# Minibinder variants against Immunity protein 8

The target is Immunity protein 8 of a polymorphic toxin system, from Nocardiopsaceae.

Target sequence: MSTFVIEKFTPEIHTLIIAPAGVCPDMRERWSYELFCDDRLIFAGSDLGSPSGVTEDEVAAHALLWLTLQPGDTDEEYFADYTPDQRAWCAENAETLSMCLYDENGSDVMDLSPYRVED

Starting minibinder, the first reference: MEKAVEFMRRAITWYVGEDYERFIREAKRKYEREIKKAEEMLKSGDYGRLSEKRLKSFVEVAEALVELLEEQQ

Modelled complex:
């Protein structure tokens, strides 16, 4: 299990928790994720599948990619089952975090290891 | 830029079958929308919570990512 506390890109503090969740039926490794915004749980799931041999840092980066794939506030099809907190988060945070997933010089994905807290 | 494109190339390998095609389509659509938004912010001078440098670098990276995603279709 790894916890990432991301304080840099928005006024809100985002906490991402990644943990092993077994194996998918297709033999991919399975991961759980929880994304918090200022202590409020925004998204949780346990169905993220990865190839073998990925690190928890890679899983966290991919989870952020996946969670920020959600469009801003304009796509009703994606929001049908979202809570009011999830919709607000998408409208206020998803694009900003997505744009910050890559480093300020545009050369690399953001290195999440500095945000990892000790186990 | 090369490491950002490689990150996306690896991320694509996480998906198979119809999930692969869906991921490619949705990721491309997302970055196309975000490029347009970032360019609007650069033009208006209203950077929100971001910086001019970050917006410019994001546009460059996202354009490369869209090219990669188009190659997968």
């Amino acid at each position: 299990m790894s916890t990432f506390v991301i304080e840099k890109f928005t006024p809100e503090i985002h906490t991402l928790i990644i943990a092993p969740a077994g194996v998918c039926p297709d033999m991919r490794e399975r991961w759980s994720y929880e994304l918090f915004c200022d202590d409020r749980l925004i998204f949780a799931g346990s169905d993220l599948g990865s190839p073998s041999g990925v690190t928890e840092d890679e899983v966290a980066a991919h989870a952020l990619l996946w969670l920020t794939l959600q469009p801003g506030d304009t796509d009703e099809e994606y929001f049908a089952d979202y809570t009011p907190d999830q919709r607000a988060w998408c409208a206020e945070n998803a694009e900003t975090l997505s744009m910050c997933l890559y480093d300020e010089n545009g050369s690399d994905v953001m290195d999440l290891s500095p945000y990892r807290v000790e186990d | 830029m090369e490491k950002a494109v490689e990150f996306m190339r690896r991320a694509i390998t996480w998906y198979v079958g119809e999930d692969y095609e869906r991921f490619i389509r949705e990721a491309k659509r997302k970055y196309e929308r975000e490029i347009k938004k970032a360019e609007e912010m650069l033009k208006s001078g209203d950077y929100g919570r971001l910086s001019e440098k970050r917006l410019k670098s994001f546009v460059e990276v996202a354009e490369a990512l869209v090219e990669l995603l188009e190659e997968q279709q």

Every structure and every binding outcome on this page is computed by structure prediction; none has been measured.

## R22M, R54Y

What the R22M, R54Y variant does to binding, relative to the reference, is predicted to be essentially nothing, so the reference stays as it is. In helix 2, R22 only grazes the target's Y78, while M22 packs against W66 and Y78. In helix 3, R54 packs on the target's C100 and E104, and its side chain hydrogen-bonds to the backbone of Y102. Y54 gives these up for packing on F9 and D103. The new contacts may simply offset the lost ones.

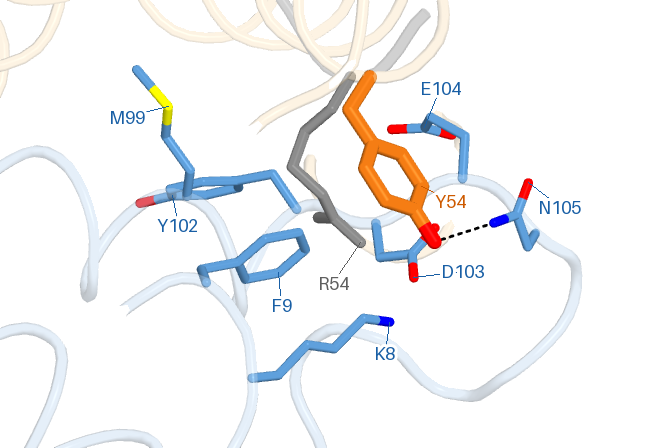
R54Y, with the old side chain in gray, the new one in orange and target residues including F9, Y102, D103 and E104 in blue. Here and below, any dashes link polar atoms that lie close in one sampled model; the text counts only contacts that most of the models share.

## V16R, E26L

Predicted binding change for the V16R, E26L variant: a large increase. It becomes the reference, carrying both replacements. Residue 16, in a loop, has no steady target contact before or after. In helix 2, E26 also touches nothing steadily, but L26 packs on the target's L69, E76 and F79. Nearby, K30 gains packing on L65 and a hydrogen bond to T68. A greasy side chain plausibly suits this partly hydrophobic patch better than a charged one, though V16R's share is not separated out.

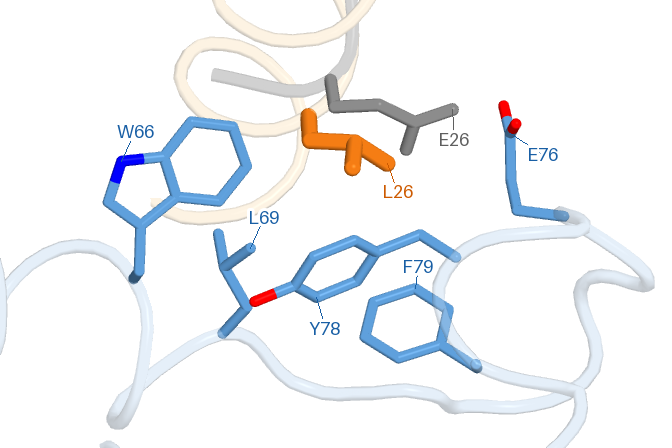
E26L beside the target's W66, L69, E76, Y78 and F79.

## K30N, Q72L

Applied to this binder, K30N with Q72L is predicted to be detrimental to binding the target, and the reference is kept. K30, in helix 2, packs on the target's L65 and L69 and hydrogen-bonds to T68 and S98. N30 keeps only L69 and adds a side-chain hydrogen bond to the backbone of Q70. Residue 72, near the end of helix 3, makes no steady contact either way. The shorter asparagine probably cannot cover what the lysine does.

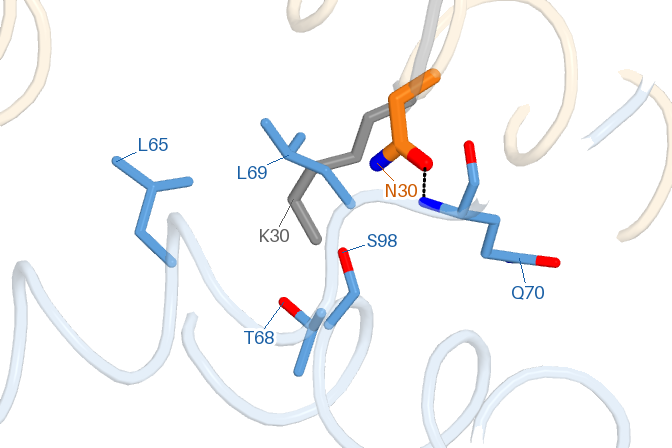
K30N beside the target's L65, T68, L69, Q70 and S98.

## F23Q, K30L, F58Y

What the F23Q, K30L, F58Y variant does to binding, relative to the reference, is predicted to be a large reduction; the reference stands. In the reference, F23 packs on the target's L65 and W66, K30 spans L65, L69, T68 and S98, and F58 in helix 3 packs on M99 and Y102. The model finds no placement of this variant it can trust, so its new contacts cannot be read. One likely factor is polar glutamine replacing an aromatic ring on a greasy surface, but the three replacements are not separated.

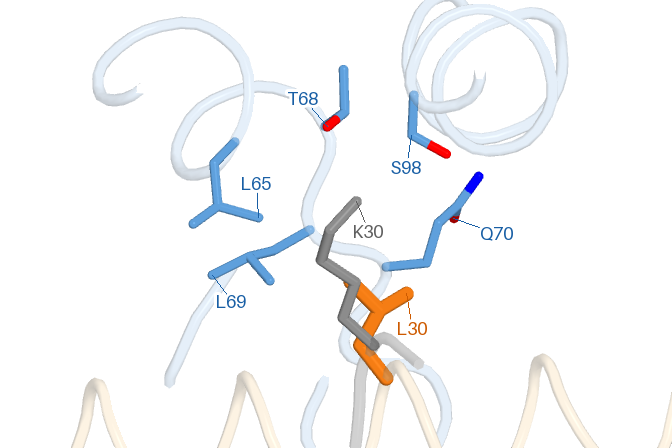
K30L beside the target's L65, T68, L69, Q70 and S98.

## W14L, R25L

Predicted binding change for the W14L, R25L variant: a decrease, with the reference unchanged. W14, in helix 1, packs on the target's S50, P51, V54, E58, V59 and H62. L14 holds only P51 and H62, plus a backbone hydrogen bond to R28. In helix 2, R25 loses its salt bridge with E76, and L25 merely brushes Y78. The smaller leucine likely leaves much of the tryptophan's surface uncovered, while R25L may add to the loss.

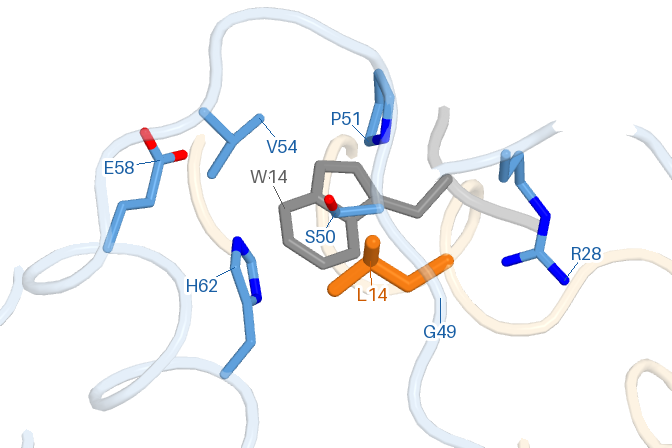
W14L beside the target's R28, S50, P51, V54, E58 and H62.

## F7V, L50F, F58Y

Applied to this binder, F7V, L50F and F58Y together are predicted to be strongly detrimental to binding the target. The reference does not change. The whole pose shifts. In helix 1, F7 packs on the target's A61 and M110, V7 on M110 and L112. In a loop, residue 50 trades M99 and C100 for F9. Y58 leaves M99 and Y102 for L97, S113 and P114, and K37 loses E95 and M99. With the binder moved, the contacts cannot say which replacement is responsible.

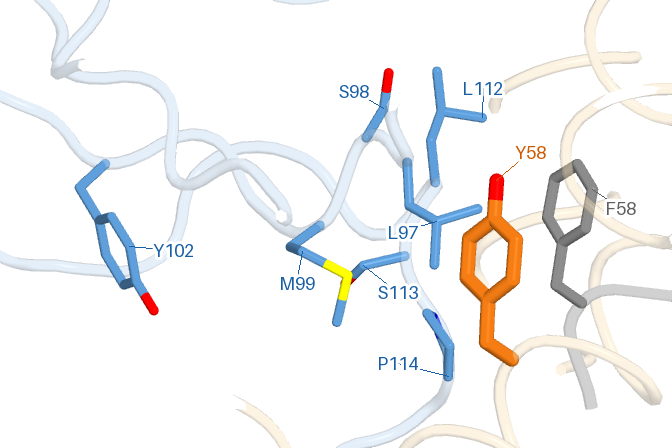
F58Y beside the target's L97, M99, Y102, S113 and P114.

## E6K, Y20R, V61I

What the E6K, Y20R, V61I variant does to binding, relative to the reference, is predicted to be an improvement. All three replacements carry forward into the new reference. Residues 6 (helix 1) and 20 (helix 2) have no steady target contact before or after. In helix 3, V61 packs on the target's Y102, and I61 packs on Y102 and D108. K3 also gains a backbone hydrogen bond to D108, while L50 loses C100. Isoleucine's extra bulk may help fill this spot, but the gain belongs to the set.

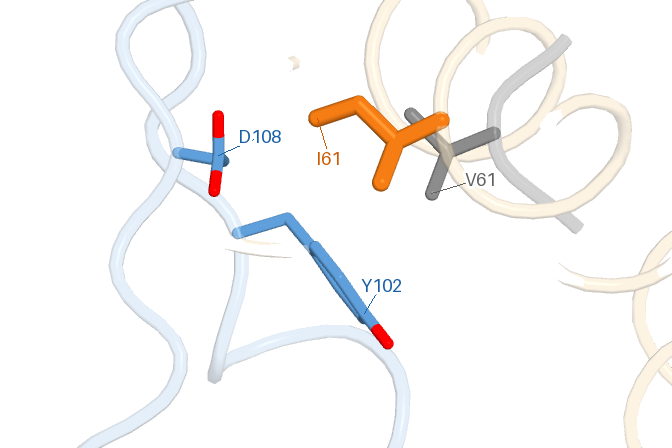
V61I beside the target's Y102 and D108.

## D19E, K30N, E34R

Predicted binding change for the D19E, K30N, E34R variant: a decrease, so the reference remains. All three residues are in helix 2. E19 gains a salt bridge with the target's R28. N30 loses L65, T68, D73 and S98, keeping L69 and bonding to the backbone of Q70. R34 keeps E34's hydrogen bond to S98, packs on E95 and bonds to the backbone of T68. Those additions evidently do not compensate; the lost reach of K30 is a plausible reason.

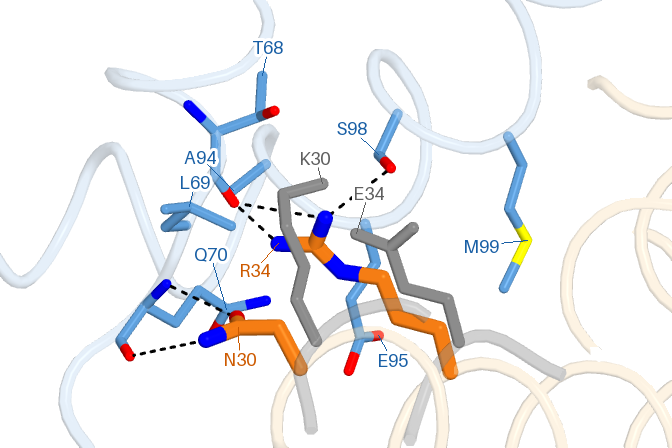
E34R and K30N beside the target's T68, L69, Q70, E95, S98 and M99.

## K30N, E34R

Applied to this binder, K30N with E34R is predicted to be detrimental to binding the target, and the reference is retained. Without D19E the result is still a loss, so that replacement is not needed to explain it. N30 again keeps only L69, now with a bond to its backbone. R34 again gathers contacts, with E95, S98, M99 and the backbones of T68 and Q70. Elsewhere, M1 and K3 lose their backbone hydrogen bonds to D108. The pair remains unseparated.

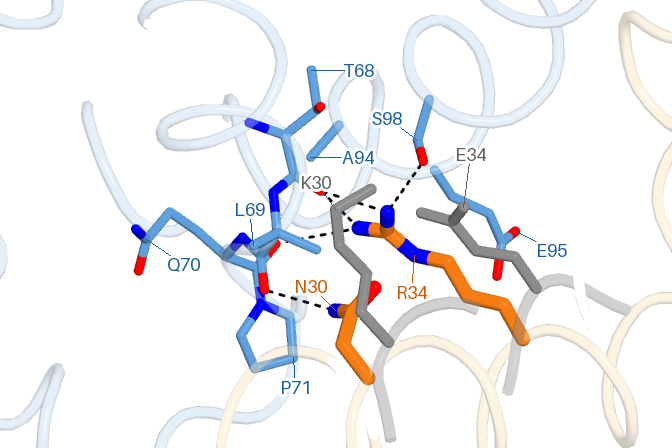
E34R and K30N beside the target's T68, L69, Q70, E95 and S98.

## K30N, Y31F

What the K30N, Y31F variant does to binding, relative to the reference, is predicted to be a large reduction. The reference is untouched. Y31, in helix 2, hydrogen-bonds to the target's Y102, next to the contacts K30 makes with L65, T68, L69, D73 and S98. No trustworthy placement emerges for the variant, so its contacts are unknown. Phenylalanine lacks the hydroxyl that tyrosine uses for hydrogen bonding, which may matter here alongside the loss of lysine.

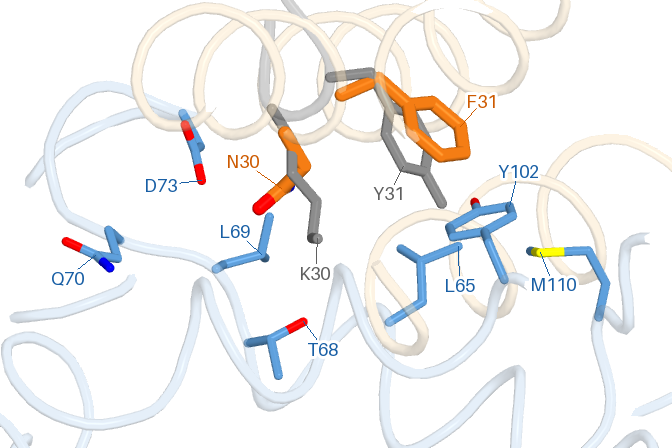
K30N and Y31F, laid onto the earlier design's pose, beside the target's L65, T68, L69, D73 and Y102.

## Y31F, R49K

Predicted binding change for the Y31F, R49K variant: a large decrease; the reference holds. The pose shifts, and neither F31 nor K49 keeps a steady contact. In the reference, Y31 bonds to the target's Y102, and R49, in the loop before helix 3, packs on F9, T10 and P11. The backbone hydrogen bonds from M1 and K3 to D108 go too. K49 keeps the positive charge, so charge alone does not appear to be enough at that position.

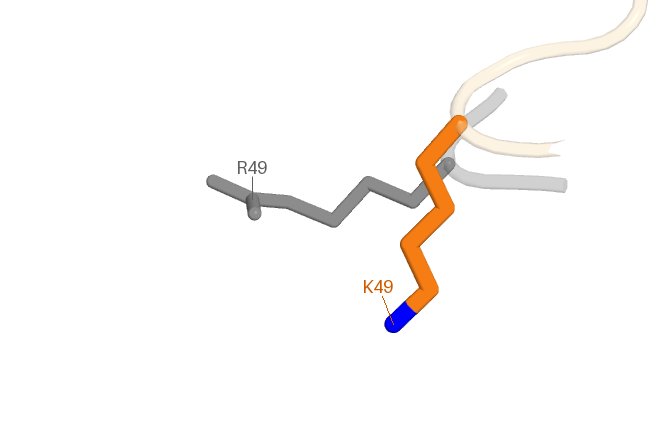
R49K, with the old binder laid onto the new pose and no target residue close enough to be drawn.

## Y31L, E34N, R49Y

Applied to this binder, Y31L, E34N and R49Y together are predicted to be strongly detrimental to binding the target, leaving the reference in place. L31 still packs on the target's Y102 but cannot hydrogen-bond to it through its side chain. N34 keeps the bond to S98 and adds packing on M99, so little seems lost there. Y49 retains only P11 of the three residues R49 covers. M1 and K3 again lose D108.

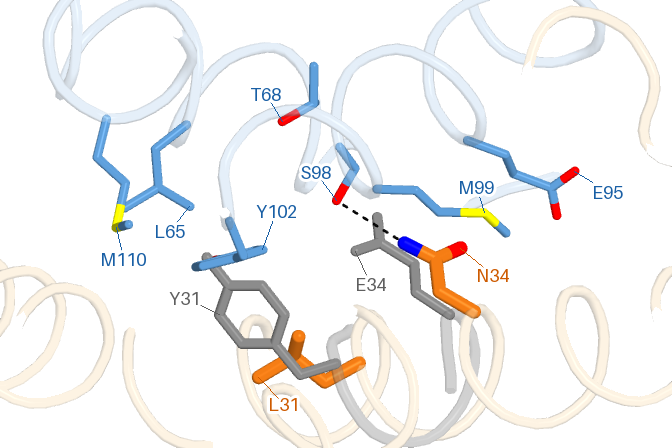
E34N and Y31L beside the target's T68, E95, S98, M99 and Y102.

## R22W, R33T, F58W

What the R22W, R33T, F58W variant does to binding, relative to the reference, is predicted to be a large reduction, and the reference is kept. W22 packs on the target's Y78, and W58 holds the same M99 and Y102 as F58. The clearest loss is in helix 2: R33 packs on Q70 and forms salt bridges with D73 and E95, while T33 touches nothing steadily. A short, uncharged threonine cannot pair with those acids, a likely contributor.

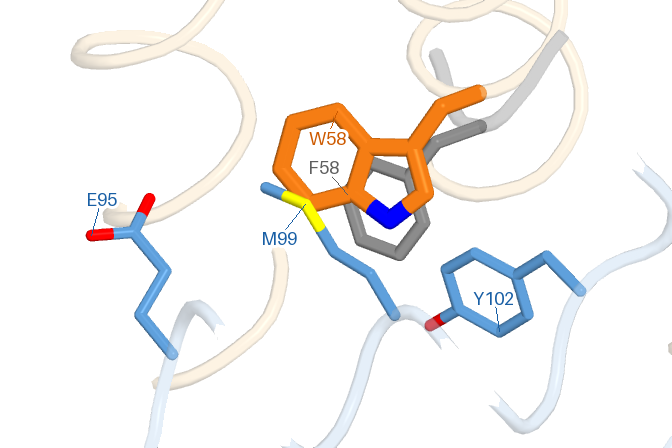
F58W beside the target's E95, M99 and Y102.

## K30N, E63K

Predicted binding change for the K30N, E63K variant: a decrease, with no change of reference. Residue 63, in helix 3, has no steady contact before or after. N30 once more keeps L69, bonds to the backbone of Q70, and gives up L65, T68, D73 and S98. R25 gains a salt bridge with E76, but R33 loses its own with D73. The contacts point toward position 30, without excluding E63K.

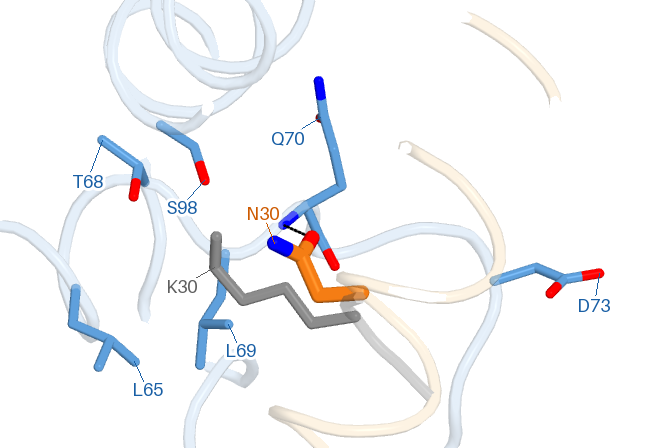
K30N beside the target's L65, T68, L69, Q70, D73 and S98.

## F7K, E34N, R49D

Applied to this binder, F7K, E34N and R49D together are predicted to be detrimental to binding the target; the reference stays. K7 swaps packing on the target's A61 and M110 for V109 and a salt bridge with D108. N34 keeps its bond to S98. D49 only skims K8, F9 and T10, where R49 packs firmly. The new salt bridge does not rescue the set, perhaps because the hydrophobic contacts of F7 go with it.

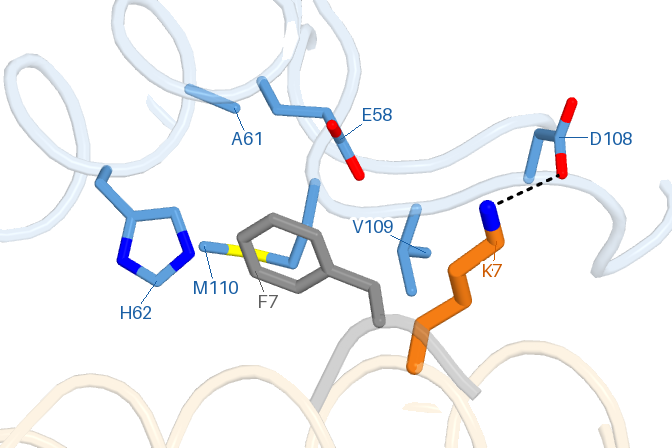
F7K beside the target's A61, D108, V109 and M110.

## A11S, A38V, L65V

What the A11S, A38V, L65V variant does to binding, relative to the reference, is predicted to be a reduction. The reference carries on unchanged. S11, in helix 1, gains a hydrogen bond to the target's H62. V38, in helix 2, grazes M99 just as A38 does. In helix 3, the binder's L65 packs on the target's Y102, and the smaller V65 does not, perhaps for want of reach. Y15 and L26 also lose the target's W66.

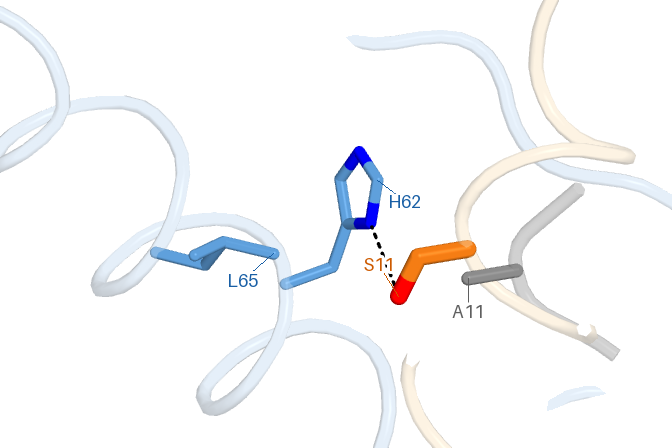
A11S beside the target's H62 and L65.

## E2G, F23W, S57I

Predicted binding change for the E2G, F23W, S57I variant: a decrease, and the reference remains. G2, at the start of helix 1, loses a marginal touch on D108. W23 packs on the target's H62, L65 and W66, exactly as F23 does. In helix 3, S57 bonds to the backbone of D103 and packs on E104. I57 has no side-chain group to make that bond and only brushes the area, a possible reason for the loss.

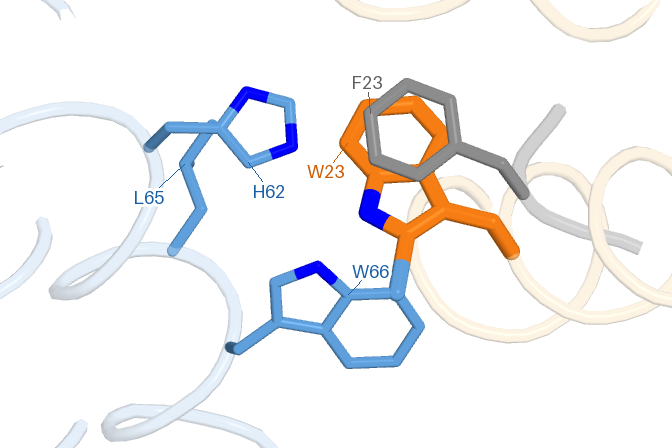
F23W beside the target's H62, L65 and W66.

## L26I, R33K, R49F

Applied to this binder, L26I, R33K and R49F together are predicted to be detrimental to binding the target, so the reference is not replaced. I26 keeps the target's L69 and gains E76 and F79, but loses W66 and T74. K33 only brushes G72, without R33's salt bridges to D73 and E95, although it is still positively charged. F49 keeps P11 and drops F9 and T10. Losing the salt bridges may weigh most, but the set does not settle it.

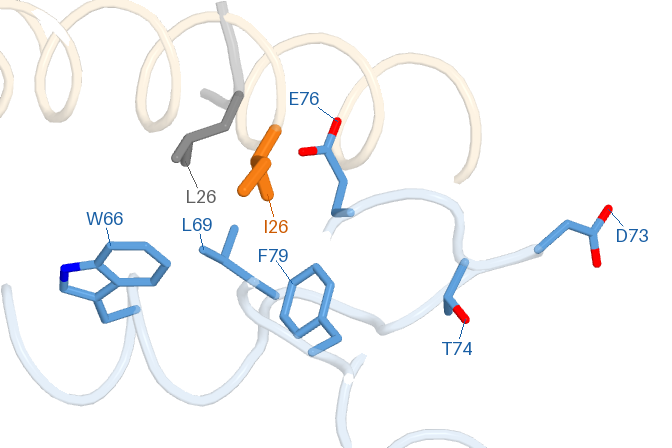
L26I beside the target's W66, L69, T74, E76 and F79.

## The best design

The best design is the reference set by E6K, Y20R and V61I, which also carries V16R and E26L. It is predicted to bind far better than the start.

Final sequence: MEKAVKFMRRAITWYRGEDRERFIRLAKRKYEREIKKAEEMLKSGDYGRLSEKRLKSFVEIAEALVELLEEQQ

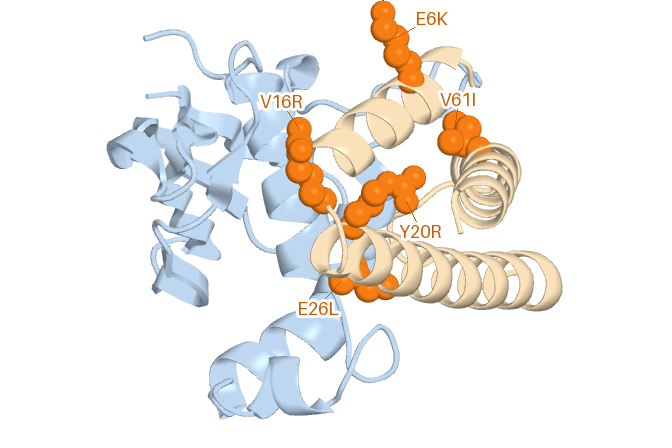
The whole complex, with the target in pale blue, the binder in pale orange and the side chains that differ from the start as orange spheres.

## What this target wants from a binder

The predictions favor a hydrophobic face in helices 1 and 2: W14 over the target's P51, V54 and H62, F7 on A61 and M110, F23 on L65 and W66, and L26 near L69. Shrinking W14 or making F23 polar accompanies losses. F23W keeps its contacts, so its effect is unclear.

Beside that face, helix 2 needs specific polar side chains. K30 calls for a long lysine: asparagine loses in every combination tried, and leucine in its only one. Y31 seems to need both its ring and its hydroxyl, since phenylalanine and leucine each appear only in large losses. R33 suits the acidic D73 and E95, and neither threonine nor lysine reproduces its salt bridges. Position 34 looks more tolerant, as asparagine and arginine both keep the bond to S98.

In the loop, R49 covers F9, T10 and P11; lysine, tyrosine, aspartate and phenylalanine all cover less. In helix 3, the predictions favor I61 and L65 against Y102, S57 bonding to the backbone of D103, and F58 on M99 and Y102. R54 tolerates tyrosine in the one set tried.

Avoid shortening K30, removing Y31's hydroxyl, or trading R33 or R49 for a merely similar residue. Nearly all these replacements came in sets, so each lesson is a lean, not a proof.